# Designing a minibinder for a DinI-like protein

The target was a DinI-like family protein from Proteus.

Target sequence: MIHIKLFFDKAIQKNTHPDMFNALKKEVKKKLSPSYSELEVSALWGSQTKLIIDGLKKNEKKDKITDALEEIWSDTSWMPEVESSNSDELEYFDK

Starting binder: SKEELKKELKELEEEMLKEMFEKARNAPPNAEVEIKEEEEEEEDEEELKKLKIRLARIMNRIAVNKTYFNRIYKLKAKYLKKIKEEEKKEAQ

Here is the predicted structure of the unmutated complex.
């Protein structure tokens, strides 16, 4: 079983949309599940920005993980959408 | 007008997205990367180092995009609220 753990520095916590980690986790799973039969993905706060790839088998290629993460930063369509009905909550969240 | 607000939002969003990608592209590769294989390593150490540096840079790029996106998100929310208010005025 491959575990991909994405840790993000807590210093940016107040600047992150509340659904961002779930969206990121889902997008990583979506891009990688065709390549790896058993896959677990976590997106968490940590003391520093860190990537852990655990449980990779000797003959498994790392290129698919690299390609998926490259697509994720270069195409932001997976990020949470803004809904007009929630605009007041977003202004409160800004504080 | 509603049309002016939509045009203004589109232009601002495009400008902010360009700024976001520029900052992400220039992100340093200072993220930590661990690759834990189930079996022994007899991999090319130079290839593994190159991969870790690339992954570290990509991770920081994702982190920059994630942080910067919150600013874009708030801008869109502000404009969508204004557009909705303008639509109500035009329907009267």
């Amino acid at each position: 079983m491959i575990h991909i753990k994405l840790f993000f520095d807590k210093a940016i916590q107040k600047n992150t949309h509340p659904d961002m980690f779930n969206a990121l986790k889902k997008e990583v799973k979506k891009k990688l599940s065709p390549s790896y039969s058993e896959l677990e993905v976590s997106a968490l706060w940590g003391s520093q920005t860190k990537l852990i790839i655990d449980g990779l088998k000797k003959n498994e290629k790392k290129d698919k993980i690299t390609d998926a993460l490259e697509e994720i930063w270069s195409d932001t369509s997976w990020m949470p959408e803004v809904e007009s009905s929630n605009s007041d909550e977003l202004e409160y969240f800004d504080k | 007008s509603k049309e002016e607000l939509k045009k203004e939002l589109k232009e601002l969003e495009e400008e902010m997205l360009k700024e976001m990608f520029e900052k992400a592209r220039n992100a340093p590769p200072n993220a930590e990367v661990e690759i834990k294989e189930e079996e022994e390593e007899e991999e090319d150490e130079e290839e593994l180092k190159k991969l870790k540096i690339r992954l570290a840079r990509i991770m920081n790029r994702i982190a920059v995009n994630k942080t910067y996106f919150n600013r874009i998100y708030k801008l869109k929310a502000k404009y969508l609220k204004k557009i909705k208010e303008e639509e109500k005025k035009e329907a009267q």

All structures and outcomes below are model-based predictions, and none has been tested experimentally.

## 1. E32→W + K81→N

Binder strand residue E32 hydrogen-bonded to target Q48, lay against K50, and paired its backbone with T49 and L51. Binder K81 had no stable contact. Computed binding was about level with the baseline, the best design so far, which at this point was the starting binder. W32 lost the Q48 bond but kept the backbone pairing, suggesting that the main chain mattered more here. N81 stayed clear of the target. Neither substitution was kept.

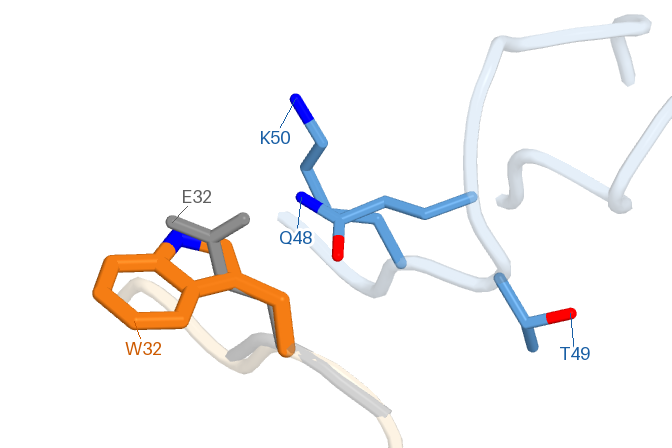
E32→W beside target Q48, T49 and K50, with the old side chain in gray, the new one in orange and target residues in blue. Throughout, dashed lines are the polar contacts of just the one model drawn; some don't hold up in repeat predictions, and the text doesn't count them.

## 2. K74→E

On the binder's second helix, K74 rested against target D94. Reversing its charge left predicted binding essentially unchanged, and the baseline stood. E74 merely grazed target N15, so the D94 contact probably contributed little.

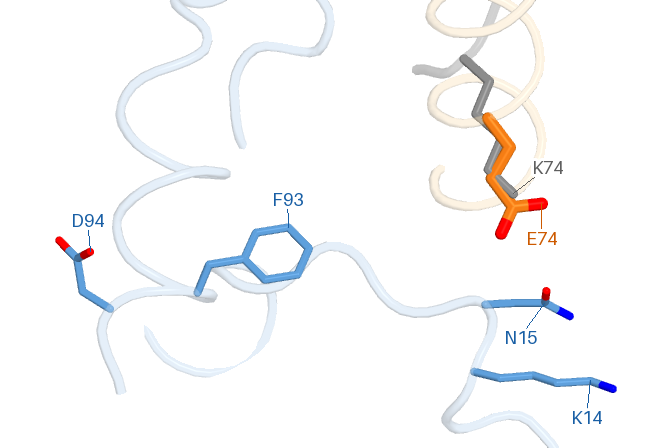
K74→E with target K14, N15, F93 and D94.

## 3. E34→Q + K36→E

Both positions lay on the binder's strand. E34 formed a salt bridge with target K50 and backbone bonds with L51 and I53. Binder K36 lay against target D54, its backbone bonded to I53, G55 and L56. The design was predicted to bind far worse and was dropped. No reliable bound arrangement emerged. Placing an acid beside target D54 may have caused repulsion, but the substitutions were not tested separately.

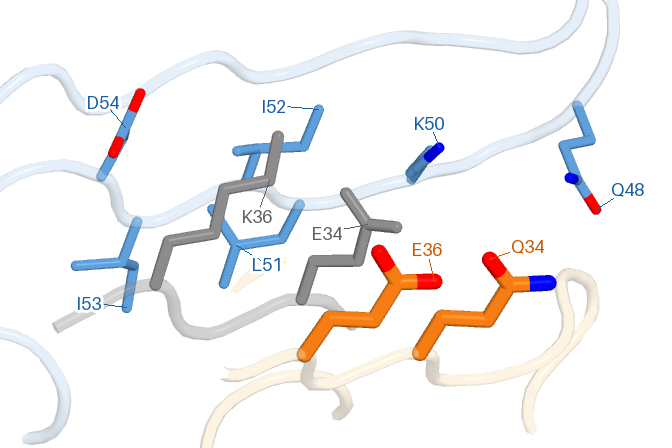
E34→Q + K36→E, laid onto the baseline's pose, with target Q48 and K50 through D54.

## 4. E38→Q + A77→I

Binder loop residue E38 touched target G55 and made a backbone bond with L56, while A77, on the second helix, only brushed target V82. The pair came out even in the prediction and was not kept. Q38 retained the backbone bond and added target K57, and I77 reached target L90 and F93. These extra contacts at the margins apparently added little.

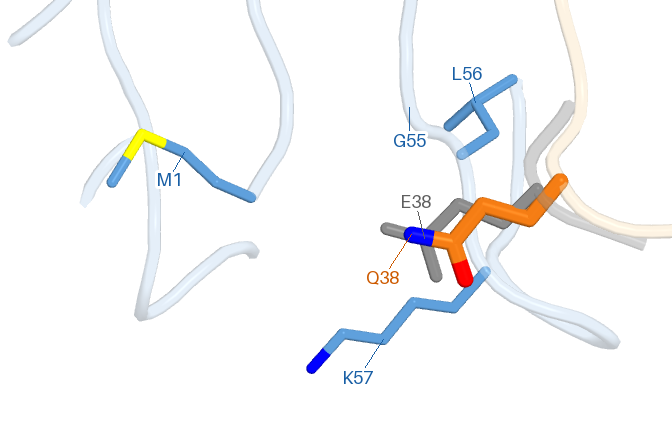
E38→Q with target M1, G55, L56 and K57.

## 5. E32→P

This substitution returned to the binder residue whose backbone paired with target T49 and L51. Computed binding went down sharply, and the baseline stayed. The complex could not be placed with confidence. Proline lacks an amide hydrogen and distorts strands, so it probably broke the pairing that tryptophan had preserved.

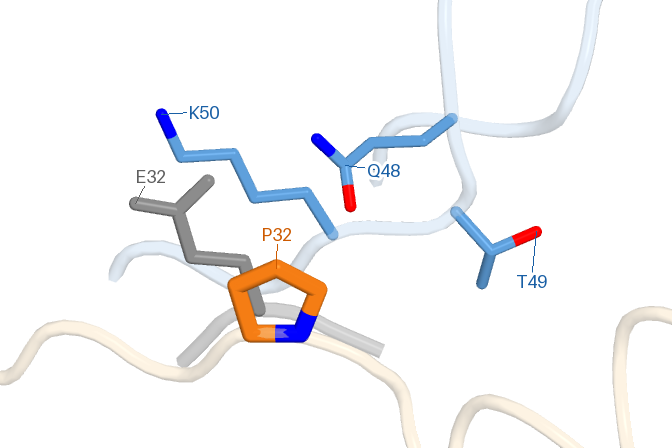
E32→P with target Q48, T49 and K50.

## 6. T67→V

T67, on the binder's second helix, had no consistent target contact. Valine was expected to make no real difference and was not adopted. It did reach target I12, a chemically suitable partner for a methyl group replacing a hydroxyl, but that brought no evident gain in this background.

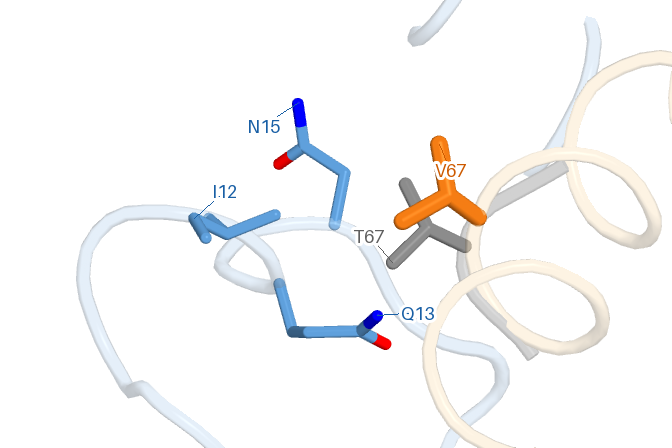
T67→V with target I12, Q13 and N15.

## 7. A24→I

A24, on the binder's first helix, sat against target W73. The isoleucine design was a poorer predicted binder and was discarded. I24 still touched that tryptophan, but binder F21 lost target S74 and T76, and binder I62 lost I72. Although contacts appeared elsewhere, the larger, branched side chain seemed to pry apart a close fit.

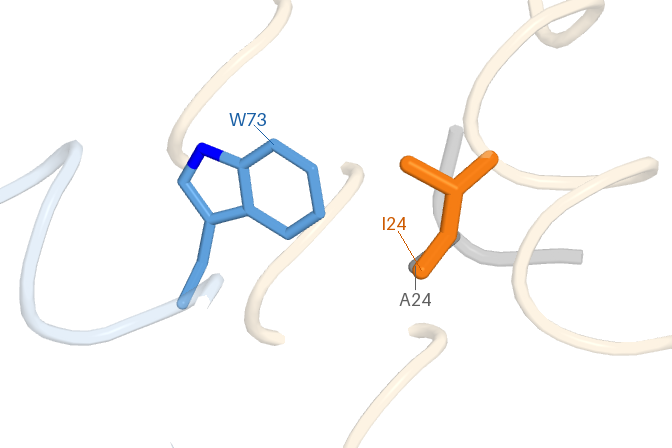
A24→I with target W73.

## 8. E37→W + N70→S

Binder strand residue E37 formed a salt bridge with target K62. On the second helix, N70 hydrogen-bonded to the backbone of target N15. Predicted binding held steady, so the baseline remained. W37 lay against target L56 and K62, perhaps replacing charge attraction with packing, and the small, polar S70 preserved the bond to N15.

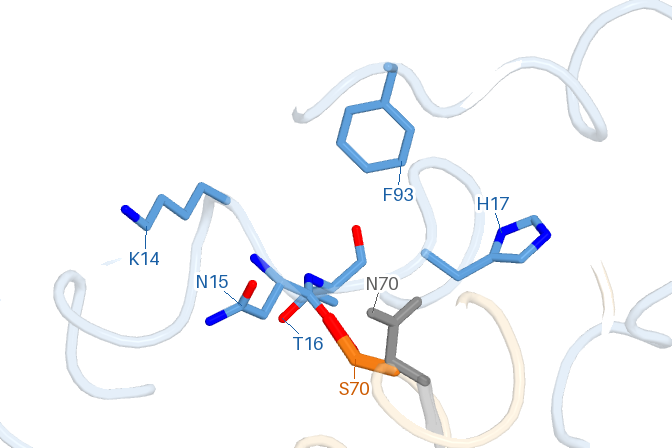
N70→S with target K14 through H17 and F93.

## 9. F69→K + A77→Y

On the binder's second helix, F69 nestled against target M20, M79 and P80, and A77 skimmed V82. The design came out neither ahead nor behind in the prediction and was set aside. K69 kept only M79 of those partners but formed a salt bridge with target E81, while Y77 reached target L90 and D94. These gains may have offset the lost nonpolar packing.

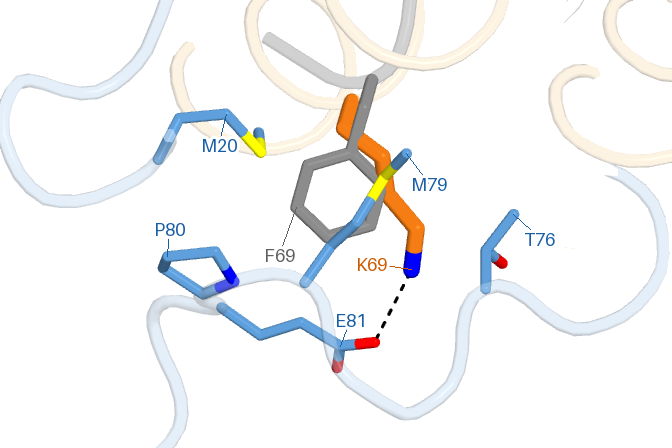
F69→K with target M20, T76, M79, P80 and E81.

## 10. V33→Y

Binder V33, between two residues that paired with the target's strand, lightly touched target L51. Tyrosine was expected to hurt badly and was rejected. With no dependable pose, contacts could not explain the loss. Strand side chains alternate faces, however, so the ring may have pointed into a cramped space between the proteins.

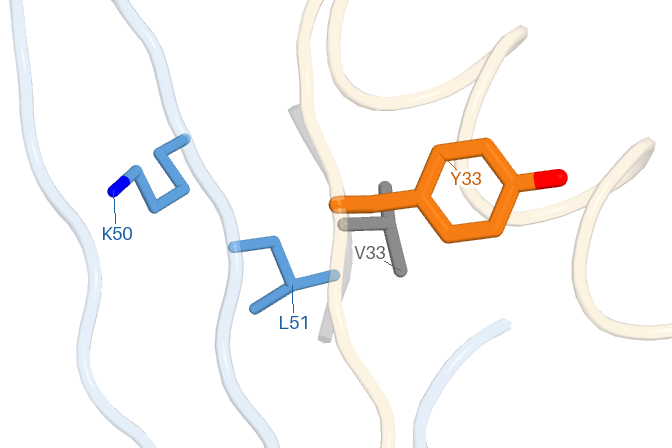
V33→Y with target K50 and L51.

## 11. N70→R + K74→Y

On the second helix, binder N70 bonded to the backbone of target N15, and binder K74 touched target D94. This design was predicted to bind worse and went no further. R70 lay against target N15 and F93 without the hydrogen bond, and Y74 hardly reached target L90 and E91. Losing the bond that serine had kept was a plausible cause, though neither substitution was isolated.

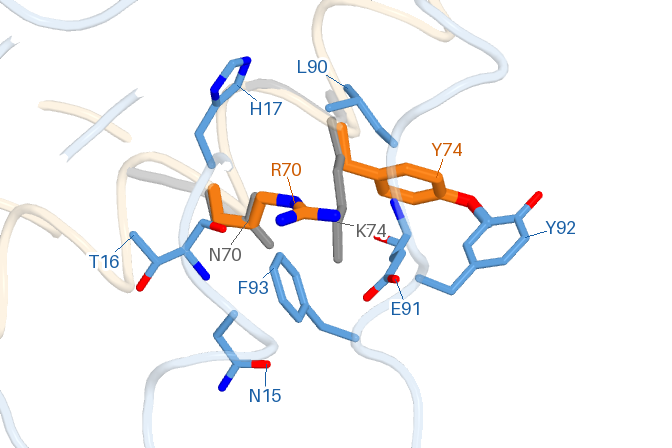
N70→R + K74→Y with target N15 through H17 and L90 through F93.

## 12. T67→I

Binder T67, still without a stable partner, became isoleucine. Computed binding hardly moved, and threonine stayed. I67 touched target I12 and N15. As with valine, a nonpolar side chain seemed to fit here without being enough by itself.

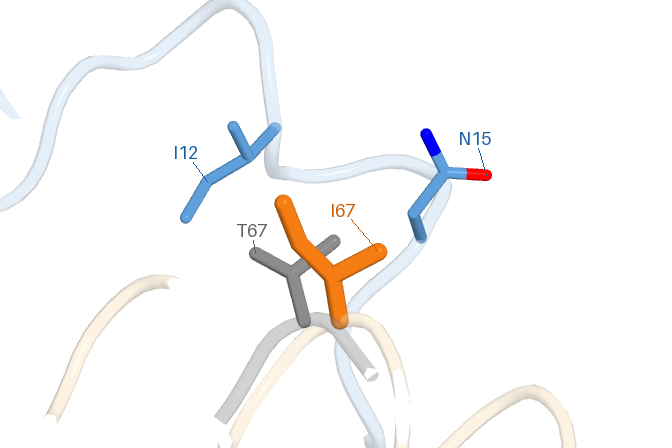
T67→I with target I12 and N15.

## 13. K66→V

K66, on the binder's second helix, lay among target F8, M20 and F21 and hydrogen-bonded to T16. The valine design was predicted to bind far better and became the baseline. V66 touched only target T16 and M20, and binder Y73 gained target P80. Burying a charge among nonpolar groups is costly because it must shed its water, so removing the lysine probably outweighed the lost contacts.

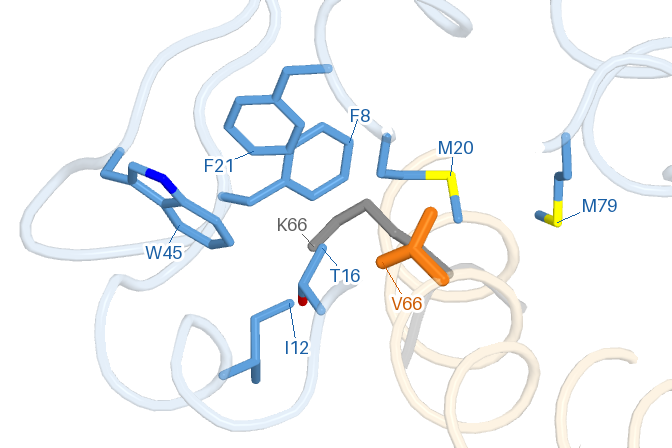
K66→V with target F8, I12, T16, M20, F21, W45 and M79.

## 14. R54→K + Y73→R

In the new baseline's second helix, R54 touched target T66 and formed a salt bridge with E70. Binder Y73 hydrogen-bonded to target H17 and lay against P80 and V82. The pair came out behind in the prediction and was dropped. K54 lost the salt bridge. R73 exchanged H17 for bonds to the target backbone at M79 through E81, while binder F69 and L80 lost nonpolar contacts. Either substitution could have been responsible.

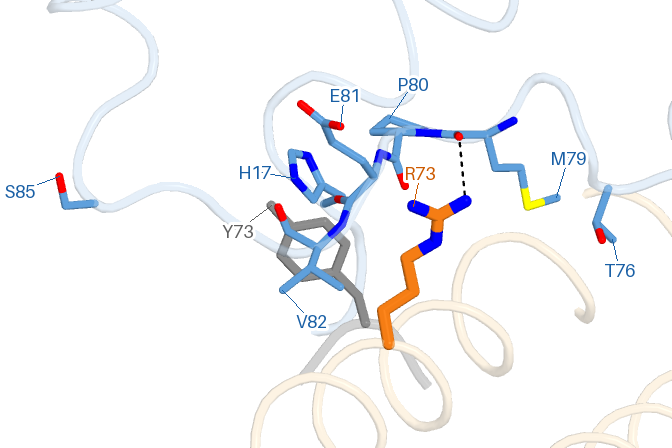
Y73→R with target H17, T76, M79 through V82 and S85.

## 15. A63→Y + K81→E

Along the second helix, binder A63 sat against target F8, and binder K81 grazed target L90. Computed binding went down, and neither substitution was kept. Y63 spread over target F8, D9 and I12, while E81 of the binder scarcely met the target. Binder Y73 lost its bond to target H17, so the bulky ring at 63 may have shifted the helix, although the charge reversal could also have contributed.

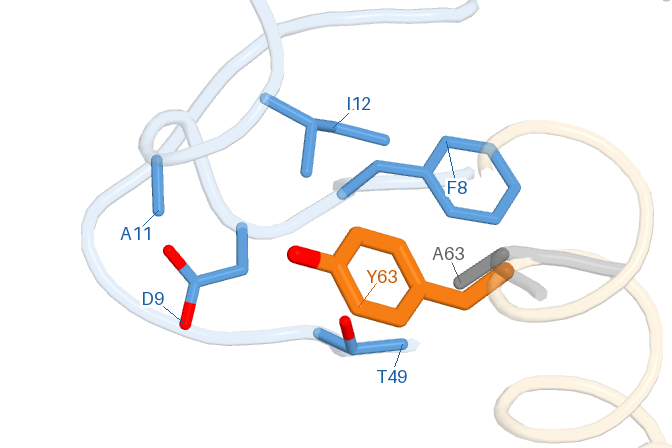
A63→Y with target F8, D9, A11, I12 and T49.

## 16. E34→F + L51→Q

Binder E34 formed the strand's salt bridge with target K50, and the binder's helical L51 touched target K62. The design was a comparable predicted binder and was not adopted. Q51 made only glancing contacts. F34 kept its backbone bonds and lay against target K50 and I52. The salt bridge thus looked replaceable, pointing toward K36→E as the likelier problem in design 3.

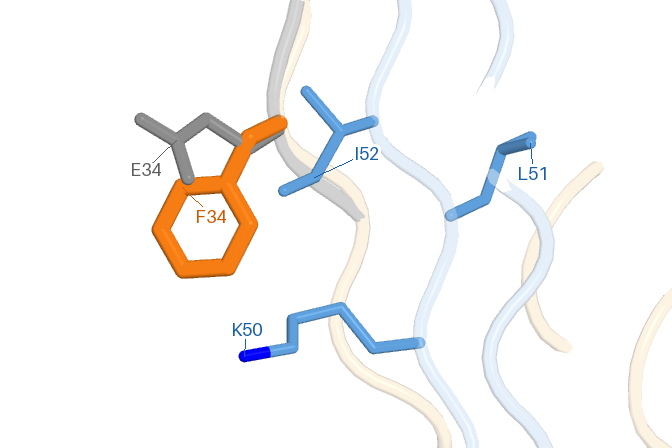
E34→F with target K50, L51 and I52.

## 17. V66→F

Binder V66 touched target T16 and M20. Phenylalanine was expected neither to help nor to hurt appreciably, so valine remained. F66 filled more of the pocket, adding target F8, I12, F21 and M79. The similar outcomes for two nonpolar residues supported charge removal as the source of the earlier gain.

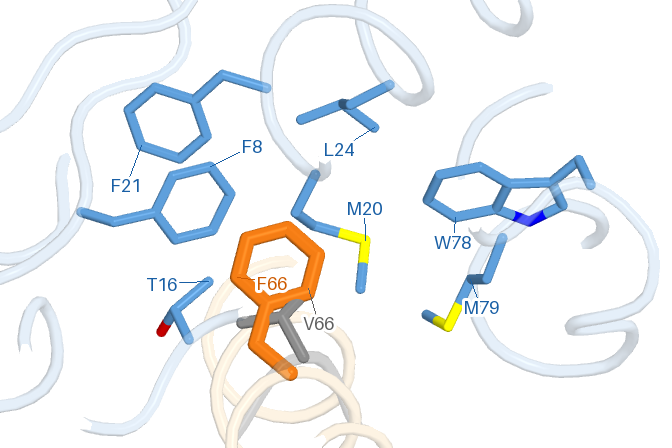
V66→F with target F8, T16, M20, F21, L24, W78 and M79.

## 18. V66→F + T67→V

In the baseline, binder V66 contacted target T16 and M20, and binder T67 now touched I12. The combination came out ahead in the prediction and became the baseline. F66 made the same contacts as in design 17, while V67 lay against target I12 and N15. Neither substitution had helped alone, although T67→V had been tested only beside lysine. Together they may have formed a continuous nonpolar surface around target I12.

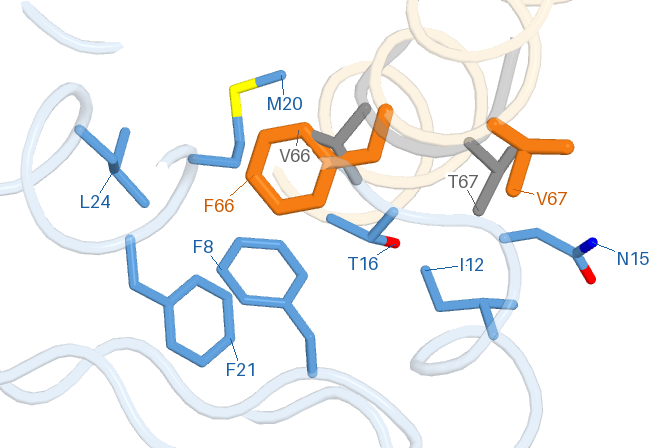
V66→F + T67→V with target F8, I12, N15, T16, M20, F21 and L24.

## 19. L17→W + A63→G

L17, on the binder's first helix, had no lasting target contact, while binder A63 rested on target F8. The pair was expected to hurt, and the baseline was retained. W17 reached target T76, but binder F21 lost target W73, and G63 barely met target F8. Glycine removes a packing methyl and tends to destabilize helices, though the tryptophan could equally have disturbed the fit.

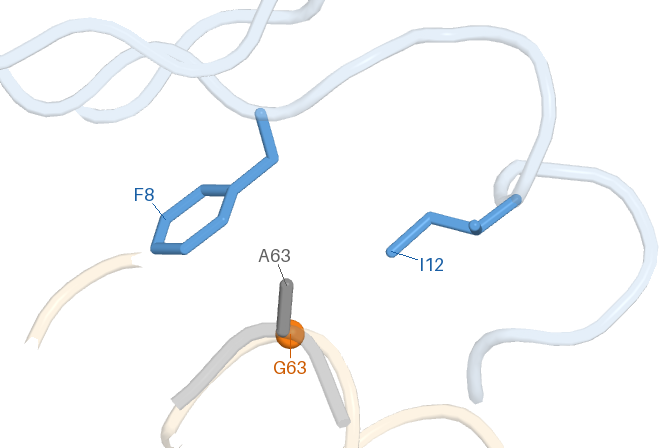
A63→G with target F8 and I12.

## What the target wants from a binder

The best design was design 18, which carried K66→F + T67→V relative to the start and was predicted to bind far better than it.

Final sequence: SKEELKKELKELEEEMLKEMFEKARNAPPNAEVEIKEEEEEEEDEEELKKLKIRLARIMNRIAVNFVYFNRIYKLKAKYLKKIKEEEKKEAQ

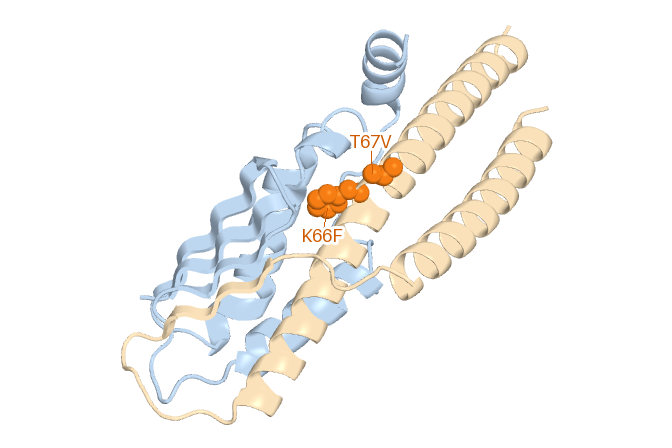
The final complex, with the target in pale blue, the binder in pale orange and side chains that differ from the start as orange spheres.

The predictions favored a binder strand whose backbone, at positions 32, 34 and 36, paired with the target from T49 to L56. Aromatic side chains were tolerated at binder 32 and 34. Proline at 32 and tyrosine at 33 were strongly disfavored, and an acid at 36 was suspect.

The binder's second helix supplied most of the nonpolar packing, with I58, M59 and I62 covering target F8, L51 and W73, although these three were never varied. The clearest preference was for a nonpolar residue in place of lysine at binder 66, ideally phenylalanine with valine at 67.

Small residues suited the close fits: alanine at binder 24 against target W73 and, less certainly, at 63 against target F8. Paired substitutions also tentatively favored keeping a small hydrogen-bonding residue at binder 70, arginine at 54 and tyrosine at 73. Extra contacts at the margins brought little predicted benefit. The predictions chiefly favored intact strand pairing, uncrowded packing and no charge in the target's nonpolar pocket.